The target was the small subunit of exodeoxyribonuclease 7 from Pseudomonadota, possibly a single domain of it. Its site lay along helices, where exposed hydrophobic side chains were bordered by acidic and basic ones.

Target sequence: MTEDLSQLSFEDALAQLEEIVRQLEGGQLRLQDAIASYERGAALRRYCDTKLNEADARVQAIIQRADGALETKSMD

Starting minibinder, 87 residues: MSLKELVKELKKKVKKAEKADKDPNATEIELFKAIKEALEVAEEIFKVNPDVKEVLSEPMVKPLIKLLQKLLDRVREKFKKRKGKFQ

Modelled complex:
């Protein structure tokens, strides 16, 4: 059953990614389990990157509003 | 919440994030969570106060937003180190 990552917060997704990294670095997984864990880790990495990009866009939008106000009035 | 109350809340949330960034025992998870909370307050300030000039008249708003940007950049830096393990 394919897990739907969209229900995870960034925080939960990152925690799961950290655990997968530990498992892969430990070298104790069977080949099939290592492949599945790597694929899930890649999906989690992409999901986290998307969330970081969304947060960055939100911050940039706020900065752009502030900079726009400065362009219409002398700097204080 | 009034503009002054929201600015006070923003300061509180950004300081929490800054403490998480400086705490060697804190994780990227804790840092990002604190940043997200601060960002929500910053967005609320501009949502409920459409007069941007009034918002920017509060001296702490711009420095706090710039600090928030810097903290988010640090989360991304830490995350990039981790994602380099997945090609």
């Amino acid at each position: 059953m394919t897990e739907d990552l969209s229900q995870l917060s960034f925080e939960d997704a990152l925690a799961q990614l950290e655990e997968i990294v530990r498992q892969l670095e430990g070298g104790q997984l069977r080949l099939q389990d290592a492949i599945a864990s790597y694929e899930r880790g890649a999906a989690l990495r992409r999901y986290c990157d998307t969330k970081l990009n969304e947060a960055d866009a939100r911050v940039q939008a706020i900065i752009q509003r502030a900079d726009g106000a400065l362009e219409t009035k002398s700097m204080d | 919440m009034s503009l002054k109350e929201l600015v006070k809340e923003l300061k509180k949330k950004v300081k929490k994030a800054e403490k998480a960034d400086k705490d060697p025992n804190a994780t990227e998870i804790e840092l990002f969570k604190a940043i997200k909370e601060a960002l929500e307050v910053a967005e609320e300030i501009f949502k409920v106060n459409p007069d941007v000039k009034e918002v920017l008249s509060e001296p702490m708003v711009k420095p706090l937003i710039k600090l928030l940007q810097k903290l988010l950049d640090r989360v991304r830096e830490k995350f990039k180190k981790r994602k380099g393990k997945f090609q």

All structures and binding outcomes here were computer predictions, judged by a model's score for the interface, and none was measured. Each variant was made from and compared with the parent sequence, meaning the best design up to that point. Target residues are labelled as such, and all others belong to the binder, which began with most of its contacts on helices 2 and 4 and its C-terminal loop.

## Variant 1: position 83

K83->F was far superior by the score and was carried forward. The lysine, in helix 4, had rested against target R45, whereas the phenylalanine lay on target L14, L17, E18 and V21. The gain probably came from covering this largely hydrophobic patch with a ring. A contact between I29 and target A15 was lost.

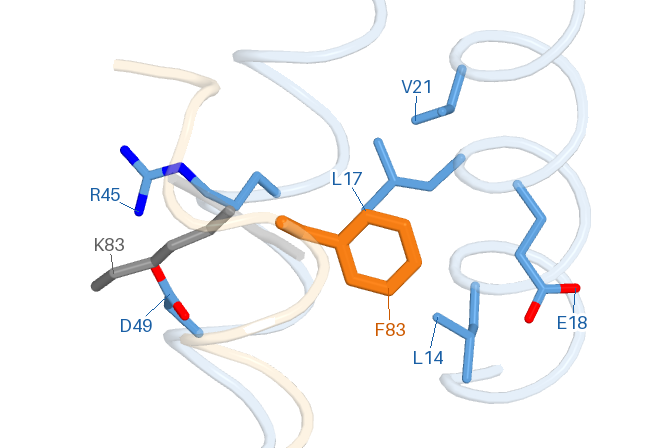
K83->F, with the old side chain in gray, the new one in orange and target residues, including L14, L17, V21 and R45, in blue. Each close-up shows one of several predicted models, with close polar atoms joined by dashes; only those that persist from model to model count as bonds in the text.

## Variant 2: positions 39 and 75

L39->I + V75->G was superior by the score, and both edits entered the parent sequence. In helix 2, isoleucine kept the leucine's contacts with target A55, R58 and V59. In helix 4, glycine gave up a marginal contact with target L52. Binder A42 now reached target I62, while K33 left target E11. The helices may have settled a little differently, but neither edit was tested alone.

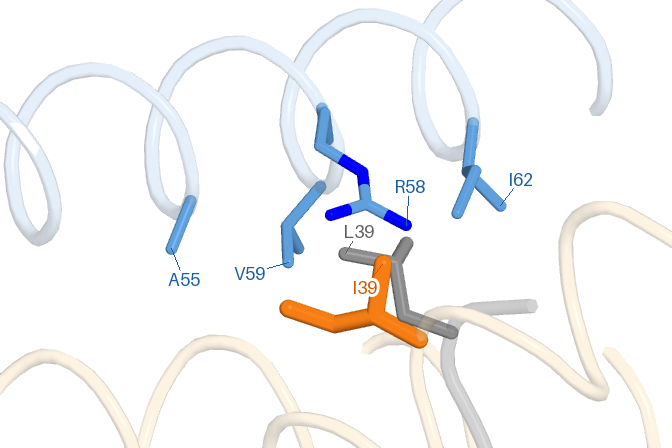
L39->I beside target A55, R58, V59 and I62.

## Variant 3: position 65

I65->V left the score about level and was not kept. Both side chains reached from helix 4 to target I62 and I63, suggesting that the smaller branched residue was enough.

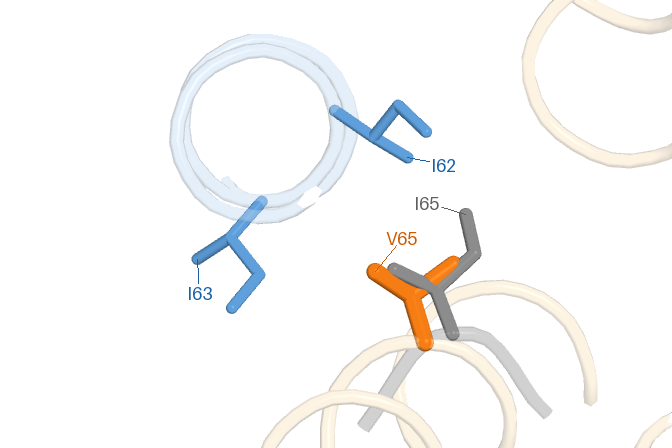
I65->V beside target I62 and I63.

## Variant 4: positions 76 and 86

By the score, R76->I + F86->Y was far inferior. In the parent sequence, R76 of helix 4 lay against target L52 and hydrogen-bonded to target N53. The loop residue F86 filled a pocket formed by target L17, I20, V21, L24, Y38, G41, A42 and R45. The variant could not be placed reliably, so its contacts were unknown. Losing the hydrogen bond or bringing a hydroxyl into a mostly nonpolar pocket could each have contributed.

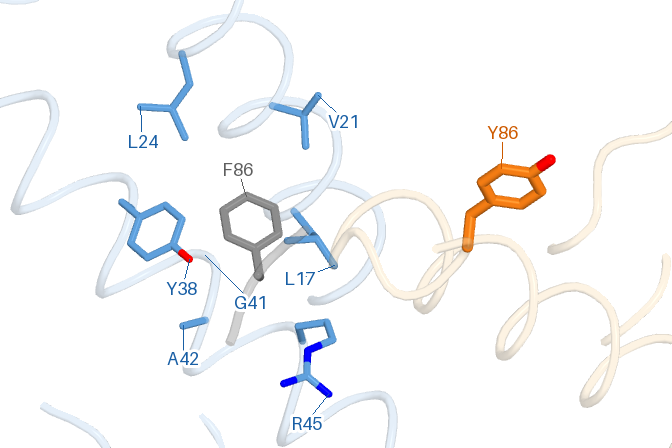
F86->Y laid onto the earlier design's pose, among target residues including L17, V21, Y38 and R45.

## Variant 5: positions 32 and 76

F32->L + R76->Y proved far inferior by the score. The binder shifted on the target. Position 32, in helix 2, left target F10 and L52 and only grazed target Y38 and R45, while position 76 traded target L52 and N53 for target E18. The backbone hydrogen bond between F86 and target R45 also disappeared. One or both original residues probably helped hold the binder in register.

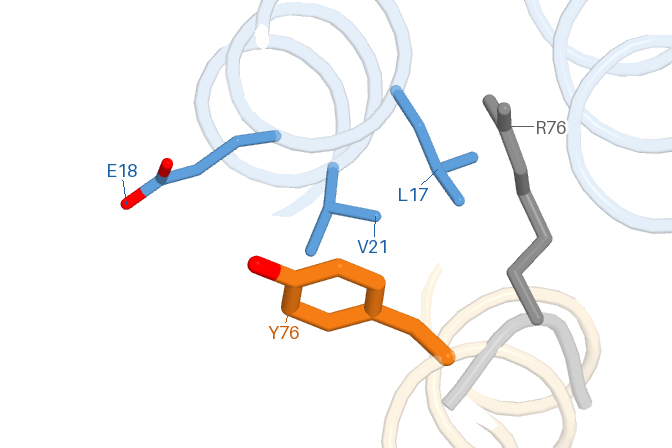
R76->Y near target L17, E18 and V21, with the old binder laid onto the new pose.

## Variant 6: position 43

The single edit E43->R was far inferior by the score. The helix 2 glutamate had formed a salt bridge with target R58 and touched target I62. Arginine instead put a positive charge against target R58, and this turn from attraction to repulsion was the likely cause.

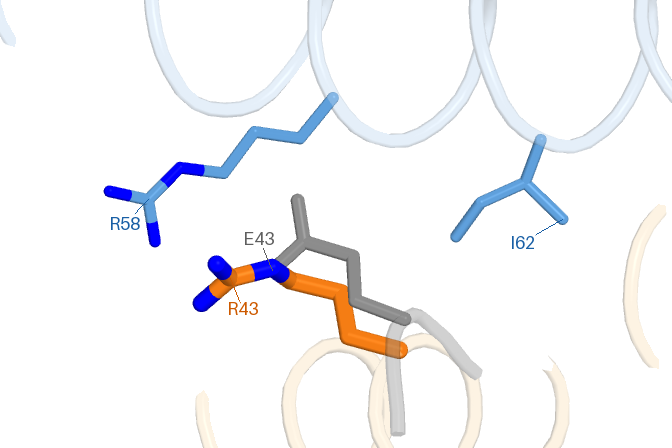
E43->R beside target R58 and I62.

## Variant 7: position 82

R82->F was inferior by the score. The arginine in helix 4 had made a salt bridge with target E18, while the phenylalanine found no lasting partner. R76 gained a salt bridge with target D56, and E28 no longer sat near target E18, but these changes apparently did not make up for the lost pair.

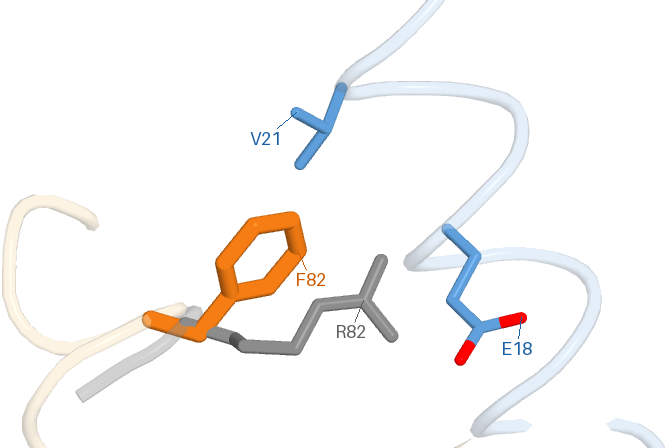
R82->F near target E18 and V21.

## Variant 8: positions 79 and 87

The score placed F79->H + Q87->Y as far inferior. F79 of helix 4 had spanned target L14, L17, R45, C48 and L52, and the terminal Q87 had made backbone hydrogen bonds with target R45 and R46. No dependable pose emerged for the variant. A polar histidine plausibly suited that mostly hydrophobic surface poorly, though its effect could not be separated from the tyrosine's.

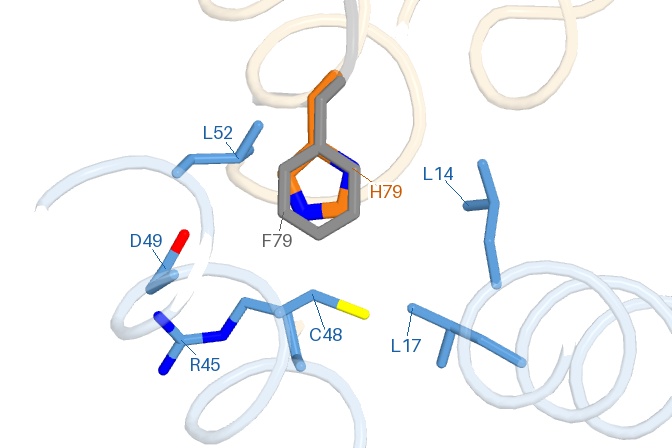
F79->H laid onto the earlier design's pose, with target residues including L14, L17, C48 and L52.

## Variant 9: position 86

F86->N was inferior by the score. The small, polar asparagine made no stable contact, vacating the pocket around target V21, L24 and Y38, and K85 lost its backbone hydrogen bond with target Y38. New interactions of F83 with target R45 and of R76 with target D56 seemingly could not replace the buried hydrophobic surface.

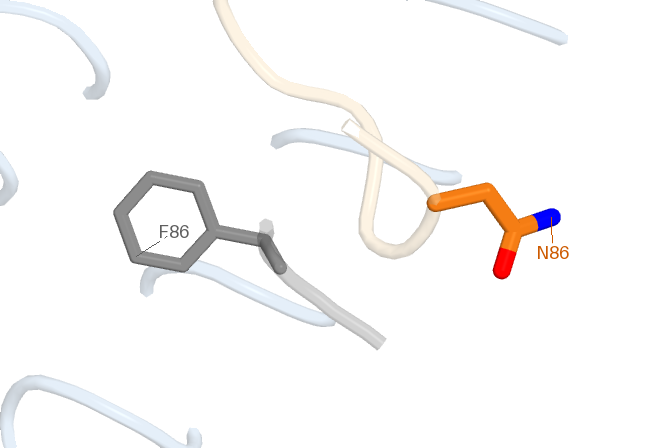
F86->N with the old binder laid onto the new pose and no target residue close enough to be drawn.

## Variant 10: position 85

With K85->R, the score was essentially unchanged, and the parent sequence stood. Either loop residue made a salt bridge with target E25 and a backbone hydrogen bond with target Y38, so the two basic side chains appeared interchangeable.

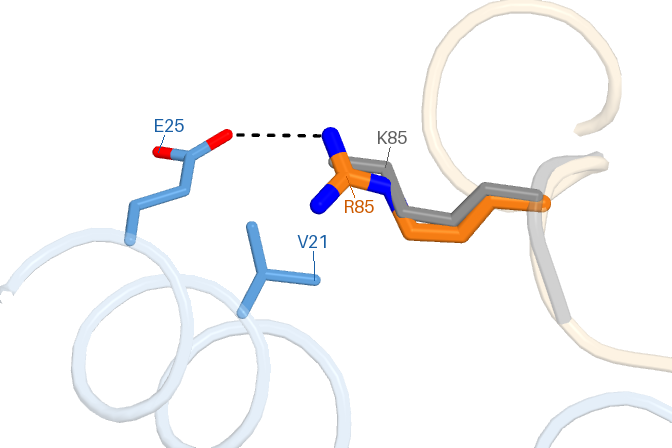
K85->R near target V21 and E25.

## Variant 11: positions 43 and 83

E43->K + F83->I was far inferior by the score. The edits reversed the charge that had paired with target R58 and removed the ring that had covered target L14, L17, E18 and V21. The new pose was too uncertain to yield contacts. Charge repulsion would fit the result of E43->R, but the smaller side chain at position 83 may also have mattered.

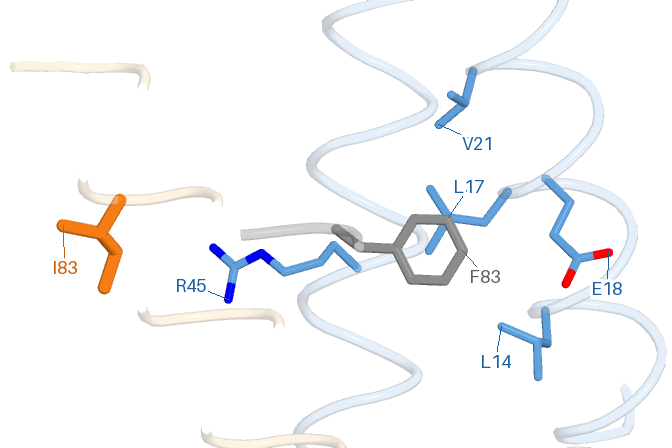
F83->I laid onto the earlier design's pose, with target L14, L17, E18, V21 and R45.

## Variant 12: position 28

E28->L was superior by the score and joined the parent sequence. The glutamate in helix 2 had sat close to another acid, target E18. Leucine only brushed target L14, so relief of repulsion seemed a likelier explanation than its own packing. Elsewhere, L72 gained a contact with target V59.

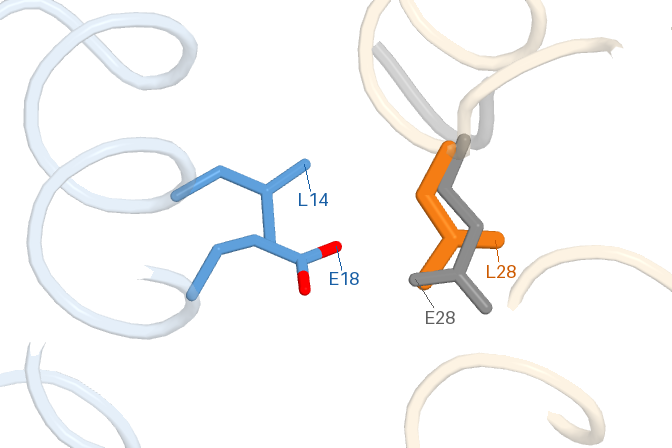
E28->L near target L14 and E18.

## Variant 13: position 86

F86->I was comparable to the parent sequence by the score and was not adopted. Isoleucine reached fewer pocket residues but still met target V21, Y38, G41 and A42, and it kept the backbone hydrogen bond with target R45. The pocket thus appeared to accept a hydrophobic side chain without a ring.

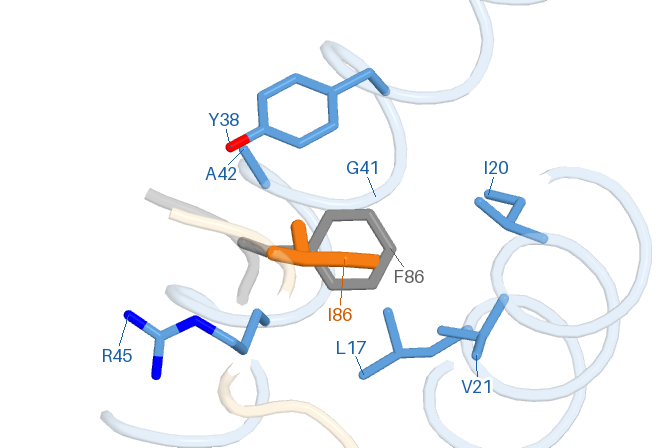
F86->I among target residues including V21, Y38, G41, A42 and R45.

## Variant 14: position 79

By the score, F79->W was inferior. Tryptophan retained the contacts with target L14, L17, R45, C48 and L52 and added a hydrogen bond to target D49. The contacts therefore did not explain the decline, although the larger ring may have fitted less comfortably.

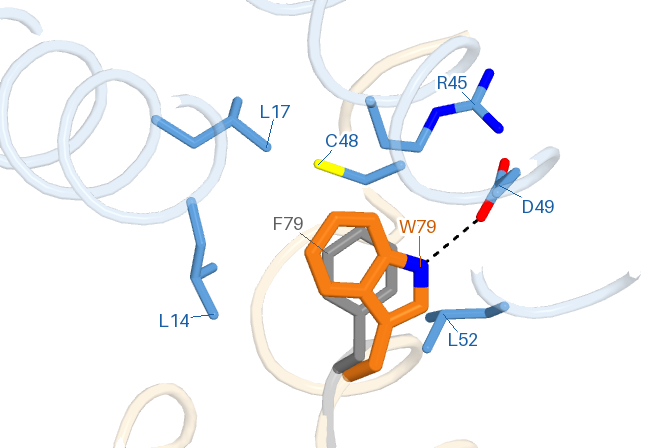
F79->W among target L14, L17, R45, C48, D49 and L52.

## Variant 15: position 86

F86->N, now made in the parent sequence carrying L28, was again inferior by the score. Asparagine gave up the phenylalanine's pocket contacts, and the neighboring loop residues also let go: K85 lost its salt bridge with target E25, and both K85 and Q87 lost backbone hydrogen bonds with target Y38. Although F83 again picked up target R45, the result suggested that a hydrophobic residue at position 86 anchored the loop.

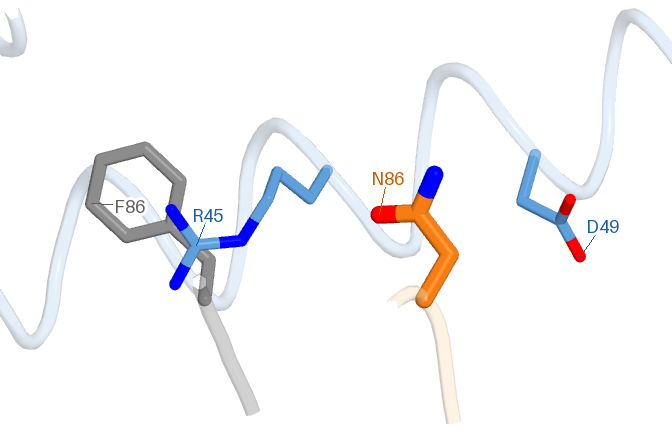
F86->N near target R45 and D49, with the old binder laid onto the new pose.

## Variant 16: positions 83 and 87

F83->I + Q87->D came out inferior by the score. Isoleucine touched target L17 and R45 but missed target L14, E18 and V21, which the ring had covered. Aspartate barely reached target Y38, where glutamine had made a backbone hydrogen bond, and F86 lost its backbone bond with target R45. Either edit could have been responsible.

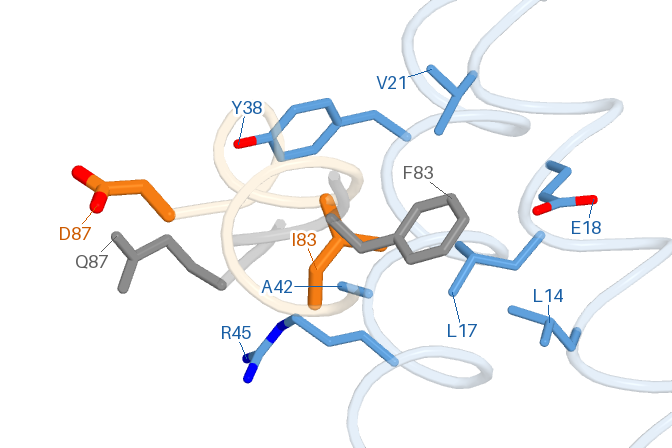
F83->I + Q87->D with target residues including L14, L17, V21, Y38 and R45.

## Variant 17: position 72

L72->F scored about the same as the parent sequence and was not retained. The ring in helix 4 kept the leucine's contacts with target A55, D56 and V59 and added target L52, while R76 stopped packing against target N53. The position seemed to tolerate extra bulk without profiting from it.

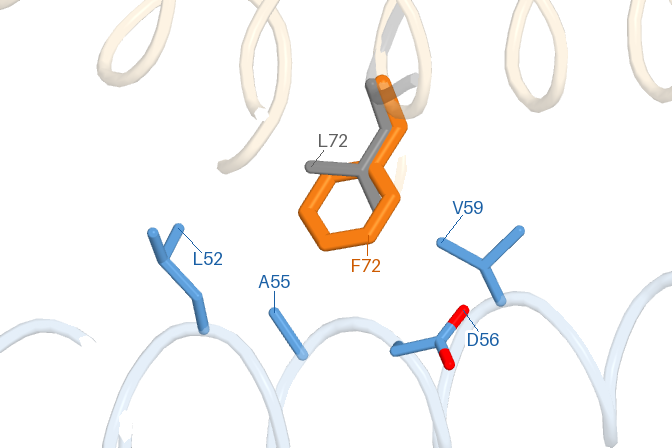
L72->F beside target L52, A55, D56 and V59.

## Variant 18: position 62

K62->V made little difference to the score and was not carried forward. This helix 4 position exchanged a salt bridge with target D67 for a glancing contact with target A66, and binder A42 left target I62. New hydrogen bonds from Q69 to target D56 and Q60, with a contact between L56 and target A69, may have offset those losses.

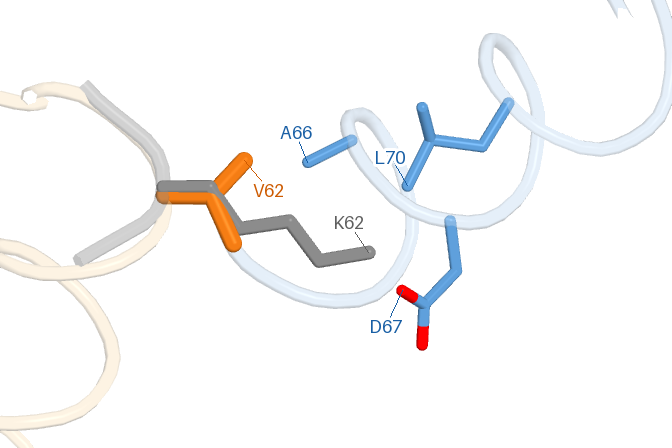
K62->V near target A66, D67 and L70.

## Best design and target preferences

The best design carried E28->L + L39->I + V75->G + K83->F. It was far superior to the starting design by the score, and its interface was predicted with confidence.

Final sequence: MSLKELVKELKKKVKKAEKADKDPNATLIELFKAIKEAIEVAEEIFKVNPDVKEVLSEPMVKPLIKLLQKLLDRGREKFKKRFGKFQ

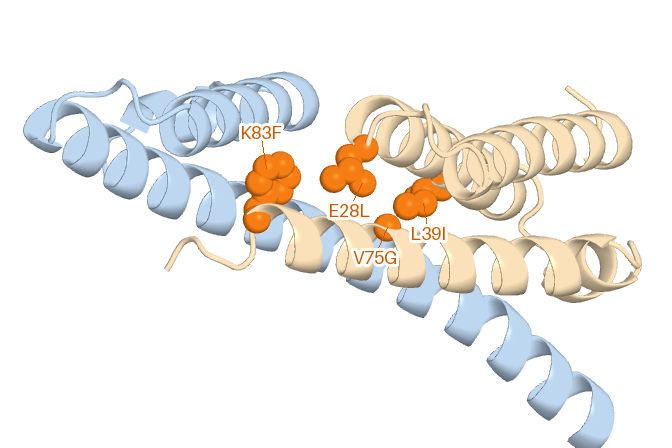
The whole final complex, with the target in pale blue, the binder in pale orange and the side chains that differ from the start as orange spheres.

The predictions favored a hydrophobic cluster at binder positions 79, 83 and 86, covering the surface around target L14, L17, V21 and Y38. Phenylalanine did best at 79 and 83, while phenylalanine or isoleucine served at 86. Further along, I39, I65 and L72 covered the stretch from target A55 to I63, with valine tolerated at 65 and phenylalanine at 72. F32 and R76, both against target L52, appeared worth keeping, although they were changed only in paired edits.

Around this core, the predictions favored complementary charge: an acid at 43 facing target R58, arginine at 82 facing target E18, lysine or arginine at 85 facing target E25, and an uncharged leucine at 28. They disfavored a basic residue at 43, an acid at 28, lysine at 83, phenylalanine at 82, tryptophan at 79 and the polar asparagine at 86.